# Mutations in a nanobody against a LysR family regulator

The target was a LysR family transcriptional regulator from Vibrionaceae, possibly a single domain of it.

Target sequence: MDKFDCLNVFIRTAQLGSFTATANALNLTQSAVSKKIAWLEQQVGFALFHRNSRKIALTPQGDEYAKHCEQVLTDMHTIETRLRGDRLTCEVSCDCLCPV

Starting nanobody, numbered sequentially along the chain: QVQLVESGGGLVQAGDSLRLSCAASGRTSSRSAMAWFRQAPGKEREFVAAINWRSGSTYYADSVRGRFTISKDNAKNTVNLRMNSLKSEDTAIYYCAAKDESYYNYYFDDDMYDYWGQGTQVTVSS

Backbone model:
Amino acid sequence: MDKFDCLNVFIRTAQLGSFTATANALNLTQSAVSKKIAWLEQQVGFALFHRNSRKIALTPQGDEYAKHCEQVLTDMHTIETRLRGDRLTCEVSCDCLCPV
Amino acid sequence: QVQLVESGGGLVQAGDSLRLSCAASGRTSSRSAMAWFRQAPGKEREFVAAINWRSGSTYYADSVRGRFTISKDNAKNTVNLRMNSLKSEDTAIYYCAAKDESYYNYYFDDDMYDYWGQGTQVTVSS
């Protein structure tokens, strides 16, 4: 498991509010999305989504983590772009935030 | 891999009871939950009831709580929905659904369910 890959999966799921929508958007299975997010929870030591509920729901920690991590990934892309001498701005698609 | 067949639908009068059954066939070792959803004409499909296969815990939509009872029969690999005190607004096609075991379980969310039956019509006349 790659932590940046799992972070991107988590952030997209927090944005879309659906494991299935995330799977479709990232060309993954729902099972793969679930496994990546569950692995990330074990790495950080707290739950990001409630495991059992009526509907998908972020925990309070998951909500805070998503907001901060989204900014962290944006900042990393911004500094990498600046140091590379990039001709493109950082306001383009979500793909600017996800490592290849 | 899992096939679901609903039965027990029909025409009844308001206040009557009806029992739906859903038989599951195929590989079931990964199944974590089964549920009933319904869709009335011109409306979106809505959650009715679910049962966690291992624990037997049950979940109900607010509109059916106290009137409907979901149960399972492990030996027959079936799930049942007993519907009491039926109302005209209960008229719909009722779908059986099943999901594989997952770390996350969101029982009301229909896109969490991997397998679906063809549906059985329930019509409640006043």

All structures and outcomes here were computed, not measured, and real binding may differ.

1. The nanobody's CDR3 loop received two mutations, Phe108 to Leu and Asp111 to Gly. Phe108 had rested against target Arg54 and Lys55, and Asp111 had hydrogen-bonded to target Ser18 and Thr20. With both mutations, predicted binding came out stronger than for the starting design, and this variant became the incumbent. Leu108 kept the phenylalanine's contacts, Gly111 only grazed the target, and binder Tyr59 came to lie against Arg54. The aspartate's bonds appeared dispensable, but neither mutation could be credited alone.

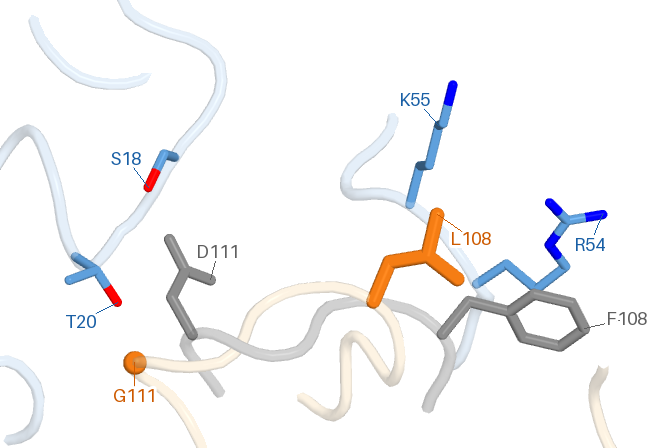
Phe108 to Leu and Asp111 to Gly near target Ser18, Thr20, Arg54 and Lys55, with old side chains gray, new ones orange and target residues blue. Here and below, any dashes link polar atoms that lie close in one sampled model; a bond that most other predictions lack is treated as absent in the text.

2. Binder Tyr59 in CDR2, now touching target Arg54, was changed to Leu. The mutation left the nanobody a far weaker binder in the prediction, with no reliable placement on the target. An aromatic face can stack against arginine's flat, charged end, which leucine probably could not reproduce.

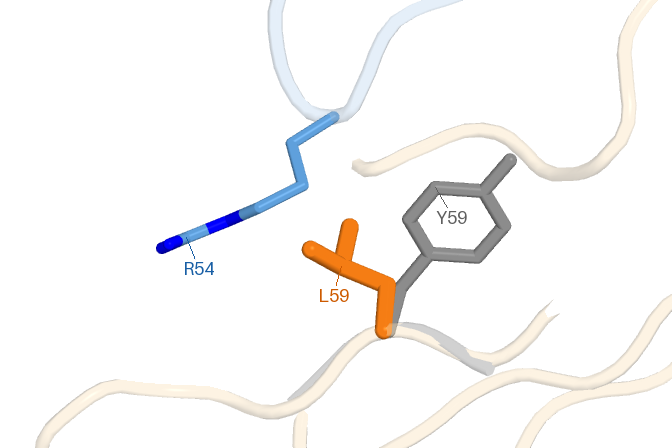
Tyr59 to Leu beside target Arg54, overlaid on the earlier pose.

3. Tyr104 in CDR3 was changed to Arg. It had nestled among target Phe19, Ser34, Ile37, Ala38, Glu41 and Arg51, hydrogen-bonding to Glu41. When binding was modelled, the result was a large loss relative to the incumbent. No dependable pose emerged. Although arginine might have paired with Glu41, a flexible cation probably suited this partly nonpolar pocket poorly.

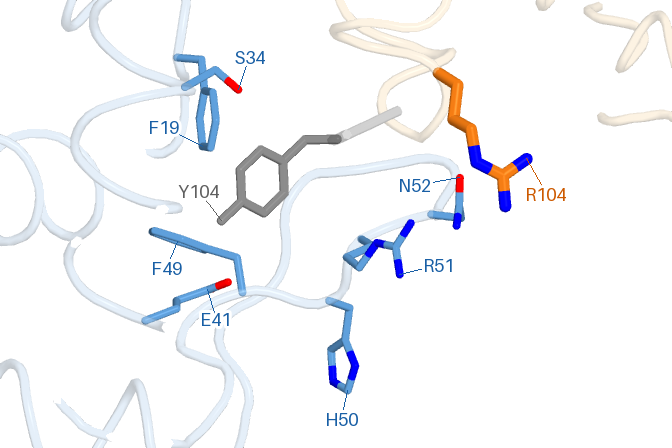
Tyr104 to Arg near target Phe19, Glu41 and Arg51, overlaid on the earlier pose.

4. Asn105 in CDR3 was changed to Asp. It had paired backbone to backbone with target Arg51 and Ser53 and hydrogen-bonded to target Asn52. The variant, modelled with the target, was seemingly a weaker binder. The backbone pairing survived, but the Asn52 bond disappeared, as did a salt bridge from binder Asp62 to target Arg54. Unlike asparagine, aspartate cannot donate a side-chain hydrogen bond, which may explain the loss.

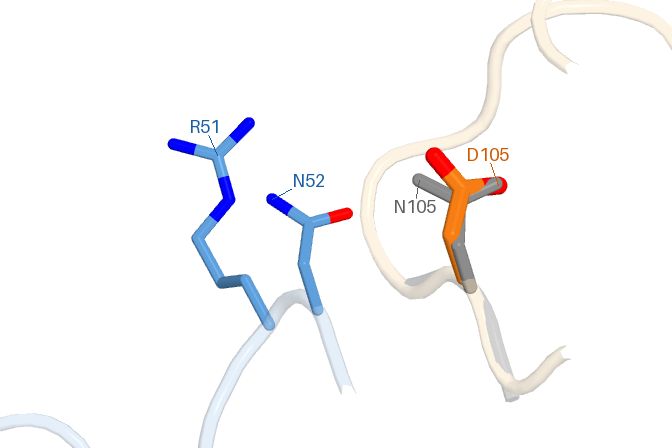
Asn105 to Asp beside target Arg51 and Asn52.

5. The binder's Tyr104 to Ser and Tyr106 to Val mutations were made together. Tyr104 had filled its pocket, while Tyr106 had lain against target Phe19 and Ile56 and hydrogen-bonded to the backbone of target His50. With this pair, computed binding came out much weaker than for the incumbent. The complex could not be modelled with confidence. Removing both rings probably sacrificed much buried surface, though their separate shares were unknown.

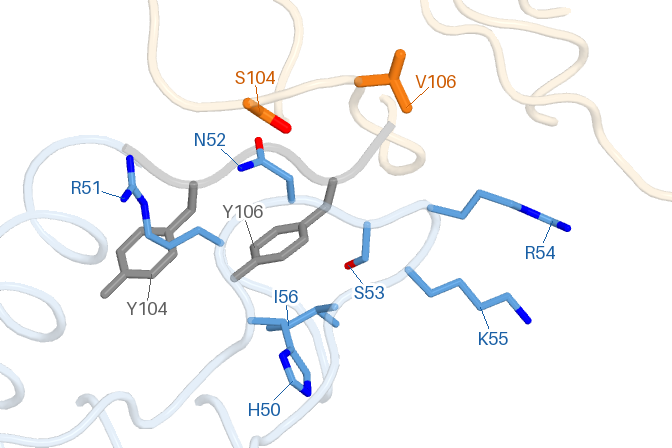
Tyr104 to Ser and Tyr106 to Val along target His50 to Ile56, overlaid on the earlier pose.

6. Asp109 in CDR3, which had hydrogen-bonded to target Thr20, was changed to Gly. The mutation left the nanobody a much weaker predicted binder, without a credible pose. One lost bond seemed a thin explanation for so large an effect, and glycine may also have loosened the loop.

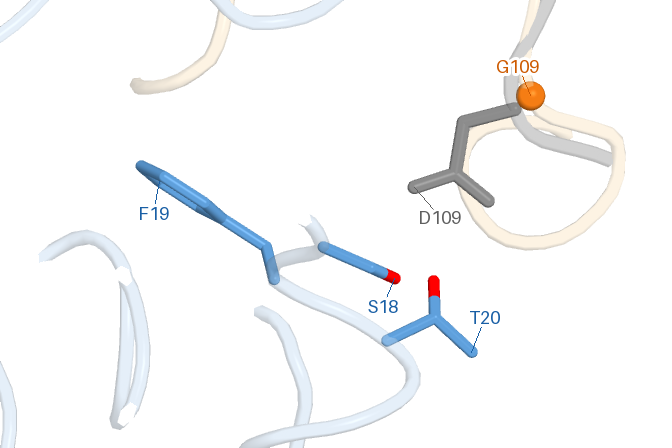
Asp109 to Gly near target Ser18, Phe19 and Thr20, overlaid on the earlier pose.

7. Binder Leu108 was changed to Ala. Its side chain had touched target Arg54 and Lys55, and its backbone had bonded to that of Arg54. The computed result was a gain over the incumbent, which this variant replaced. Ala108 lost the Lys55 contact but kept both interactions with Arg54, and Phe47 of the binder's framework now met that arginine too. The smaller side chain plausibly let the framework close around it.

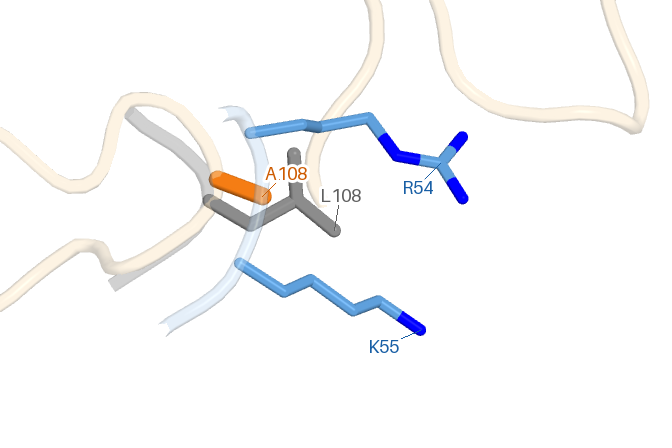
Leu108 to Ala beside target Arg54 and Lys55.

8. Tyr103 in CDR3 was changed to Asp. It had leaned on target Ala38 and Arg51, with a backbone hydrogen bond to the latter. In the modelled complex, the variant seemed no different as a binder, so the incumbent stayed. Asp103 formed a salt bridge with Arg51, and binder Tyr107 gained a hydrogen bond to target Asn52. These polar contacts apparently offset the lost packing.

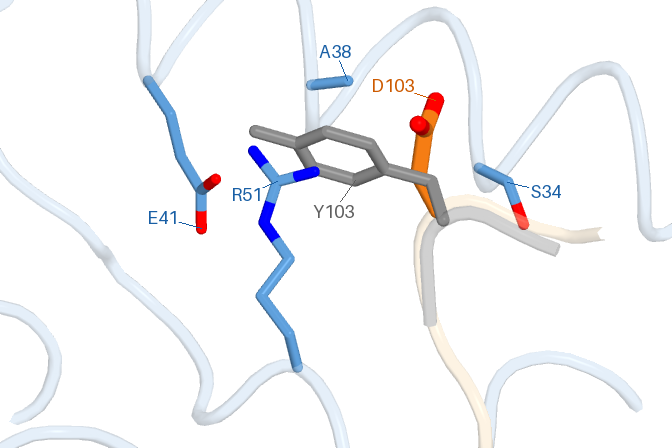
Tyr103 to Asp near target Ala38, Glu41 and Arg51.

9. Binder Ala108, which had contacted target Arg54 through both backbone and side chain, was changed to Trp. With tryptophan, predicted binding came out weaker than for the incumbent. Trp108 reached target Lys55, binder Ser102 bonded to target Gln30 and Ser34, and binder Tyr106 touched target His50. However, binder Phe47, Tyr59 and Tyr60 all lost contact with Arg54. The bulky ring probably pushed them away, at a cost the new contacts did not repay.

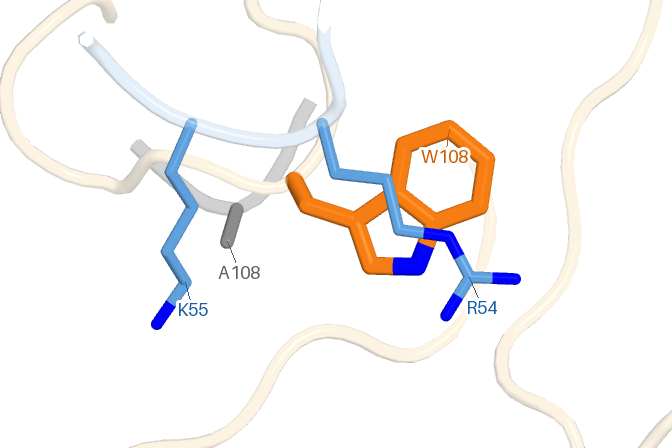
Ala108 to Trp beside target Arg54 and Lys55.

10. The binder's Tyr103 to Ala and Tyr106 to Trp mutations were combined. Tyr103 had touched target Ala38 and Arg51, and Tyr106 target Phe19, Lys55, Ile56 and the His50 backbone. Together they left the nanobody a far weaker binder in the model. Ala103 hardly reached Arg51, whereas Trp106 kept the tyrosine's contacts and added target Phe49. Alanine offered neither packing nor a compensating charge, and tryptophan may have fitted awkwardly, but the blame could not be divided.

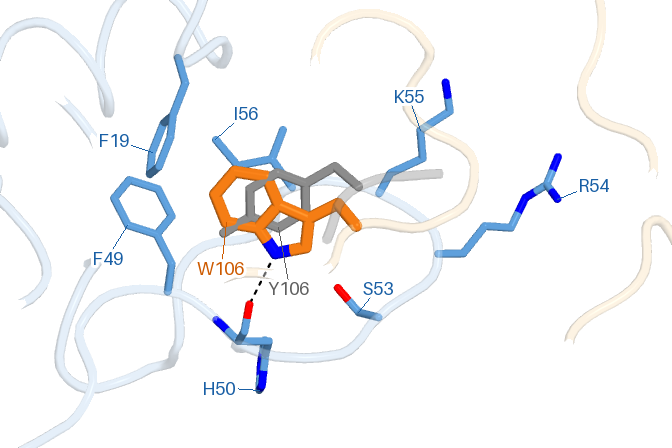
Tyr106 to Trp among target Phe19, Phe49, His50, Lys55 and Ile56.

11. Binder Asn105 to Asp was tried again, now alongside Ala108, with the asparagine still bonded to target Arg51, Asn52 and Ser53. The predicted result was a loss relative to the incumbent. The backbone pairing again held and the Asn52 bond vanished. This time the salt bridge from binder Asp62 persisted, pointing to the amide itself as the likelier cause.

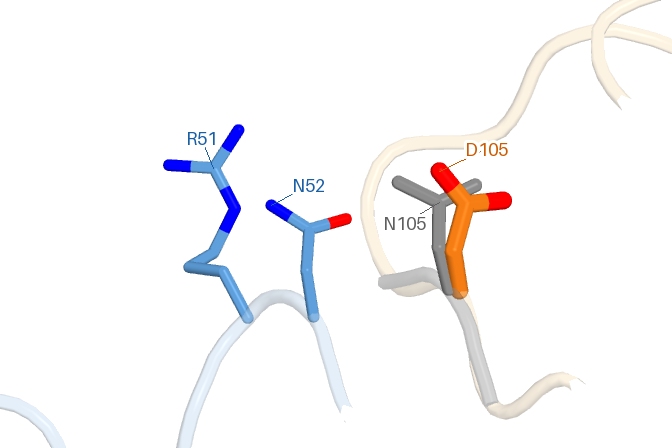
Asn105 to Asp next to target Arg51 and Asn52.

12. Two CDR3 mutations, Tyr107 to Ser and Met112 to Gly, were made together. Tyr107 had rested on target Ser53 and paired with the backbone of Ser53 and Arg54, while Met112 had only brushed target Gln30. The modelled variant was seemingly a far weaker binder. Its position on the target was uncertain. Serine could in principle keep the backbone bonds, so lost packing or lost support within the loop may have been responsible, through either mutation.

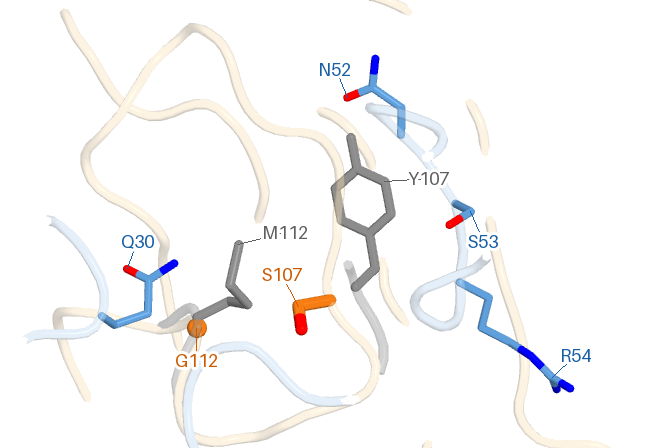
Tyr107 to Ser and Met112 to Gly near target Gln30, Ser53 and Arg54, overlaid on the earlier pose.

13. Binder Tyr104 to Arg was repeated on the current incumbent, where the tyrosine occupied the same pocket and hydrogen-bonded to target Glu41 and the Ala38 backbone. With arginine, expected binding came out far weaker. Again no trustworthy pose was found, consistent with a pocket ill suited to a positive charge beside target Arg51.

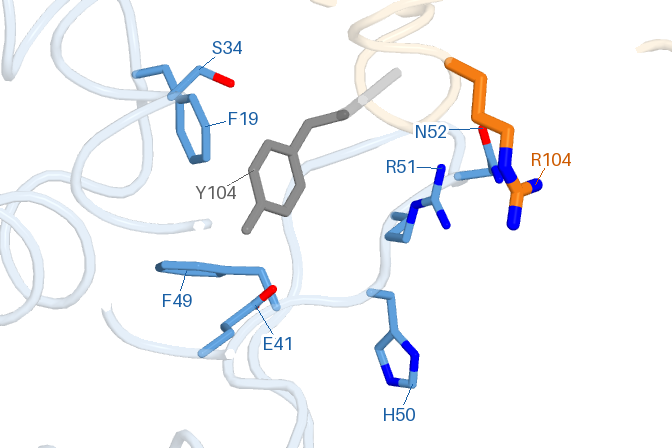
Tyr104 to Arg near target Phe19, Ser34, Glu41 and Arg51, overlaid on the earlier pose.

14. Binder Tyr106 was changed to Arg. Its ring had lain against target Phe19, Lys55 and Ile56, with a hydrogen bond to the His50 backbone. The mutation left the nanobody a much weaker predicted binder, with no settled binding mode. Arginine probably replaced the nonpolar packing poorly while adding positive charge near an already basic target loop.

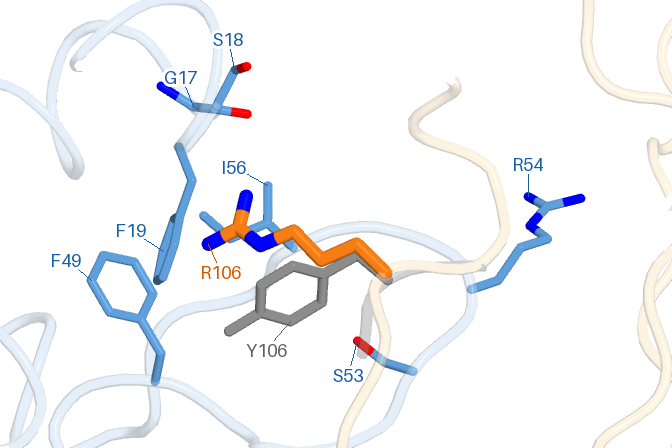
Tyr106 to Arg near target Phe19, Arg54 and Ile56, overlaid on the earlier pose.

15. Binder Asn105, bonded to the target's Arg51 to Ser53 stretch, was changed to Tyr. When binding was computed, the result was a large loss relative to the incumbent. The variant could not be placed reliably. Tyrosine, like aspartate, lacked the amide, and its bulk may also have disrupted the close backbone pairing.

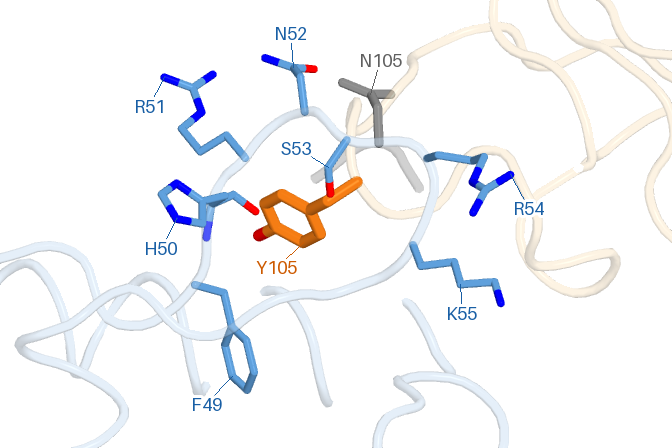
Asn105 to Tyr along target Phe49 to Lys55, overlaid on the earlier pose.

16. Binder Tyr104 was changed to Phe, removing the hydroxyl from a residue that had hydrogen-bonded to target Ala38 and Glu41. The variant, modelled in complex, seemed an equally good binder, and the incumbent stayed. Phe104 lost those bonds but kept the pocket contacts and added target Phe49, while binder Asp109 regained a bond to target Thr20. The ring therefore appeared to matter more than the hydroxyl.

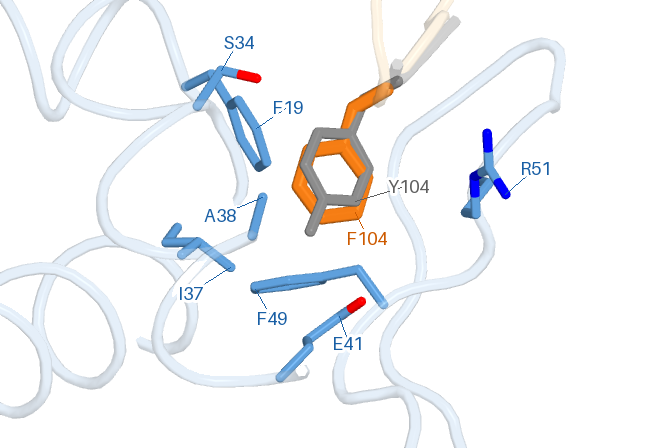
Tyr104 to Phe among target Phe19, Ile37, Ala38, Glu41 and Phe49.

The best design was that of round 7, which differed from the start by Phe108 to Ala and Asp111 to Gly. It was predicted to bind far better than the starting nanobody, with a confidently modelled interface.

Final sequence: QVQLVESGGGLVQAGDSLRLSCAASGRTSSRSAMAWFRQAPGKEREFVAAINWRSGSTYYADSVRGRFTISKDNAKNTVNLRMNSLKSEDTAIYYCAAKDESYYNYYADDGMYDYWGQGTQVTVSS

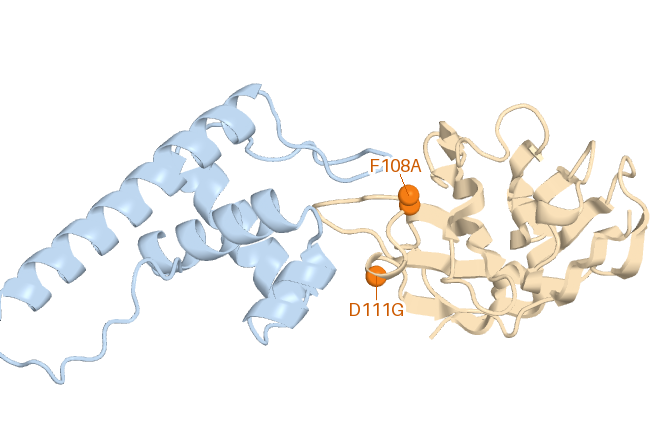
The whole final complex, with the target pale blue, the binder pale orange and the side chains changed from the start as orange spheres.

The predictions favored a CDR3 that paired its backbone with the target's Arg51 to Arg54 loop through positions 105, 107 and 108. Binder position 104 needed an aromatic ring, Tyr or Phe, in the pocket lined by target Phe19, Ile37 and Ala38. Asn was preferred at 105, bonding to target Asn52, and Tyr at 106, against target Phe19 and Ile56. Position 103 accepted either Tyr or Asp beside target Arg51. A small residue at 108 apparently let binder Phe47, Tyr59, Tyr60 and Asp62 gather around target Arg54.

The models disfavored Arg at binder positions 104 and 106, Asp or Tyr at 105, Trp at 108, Leu at 59 and Gly at 109, as well as shrinking Tyr107 and Met112 together. Extra contacts gave no predicted benefit when they came at the expense of those around target Arg54.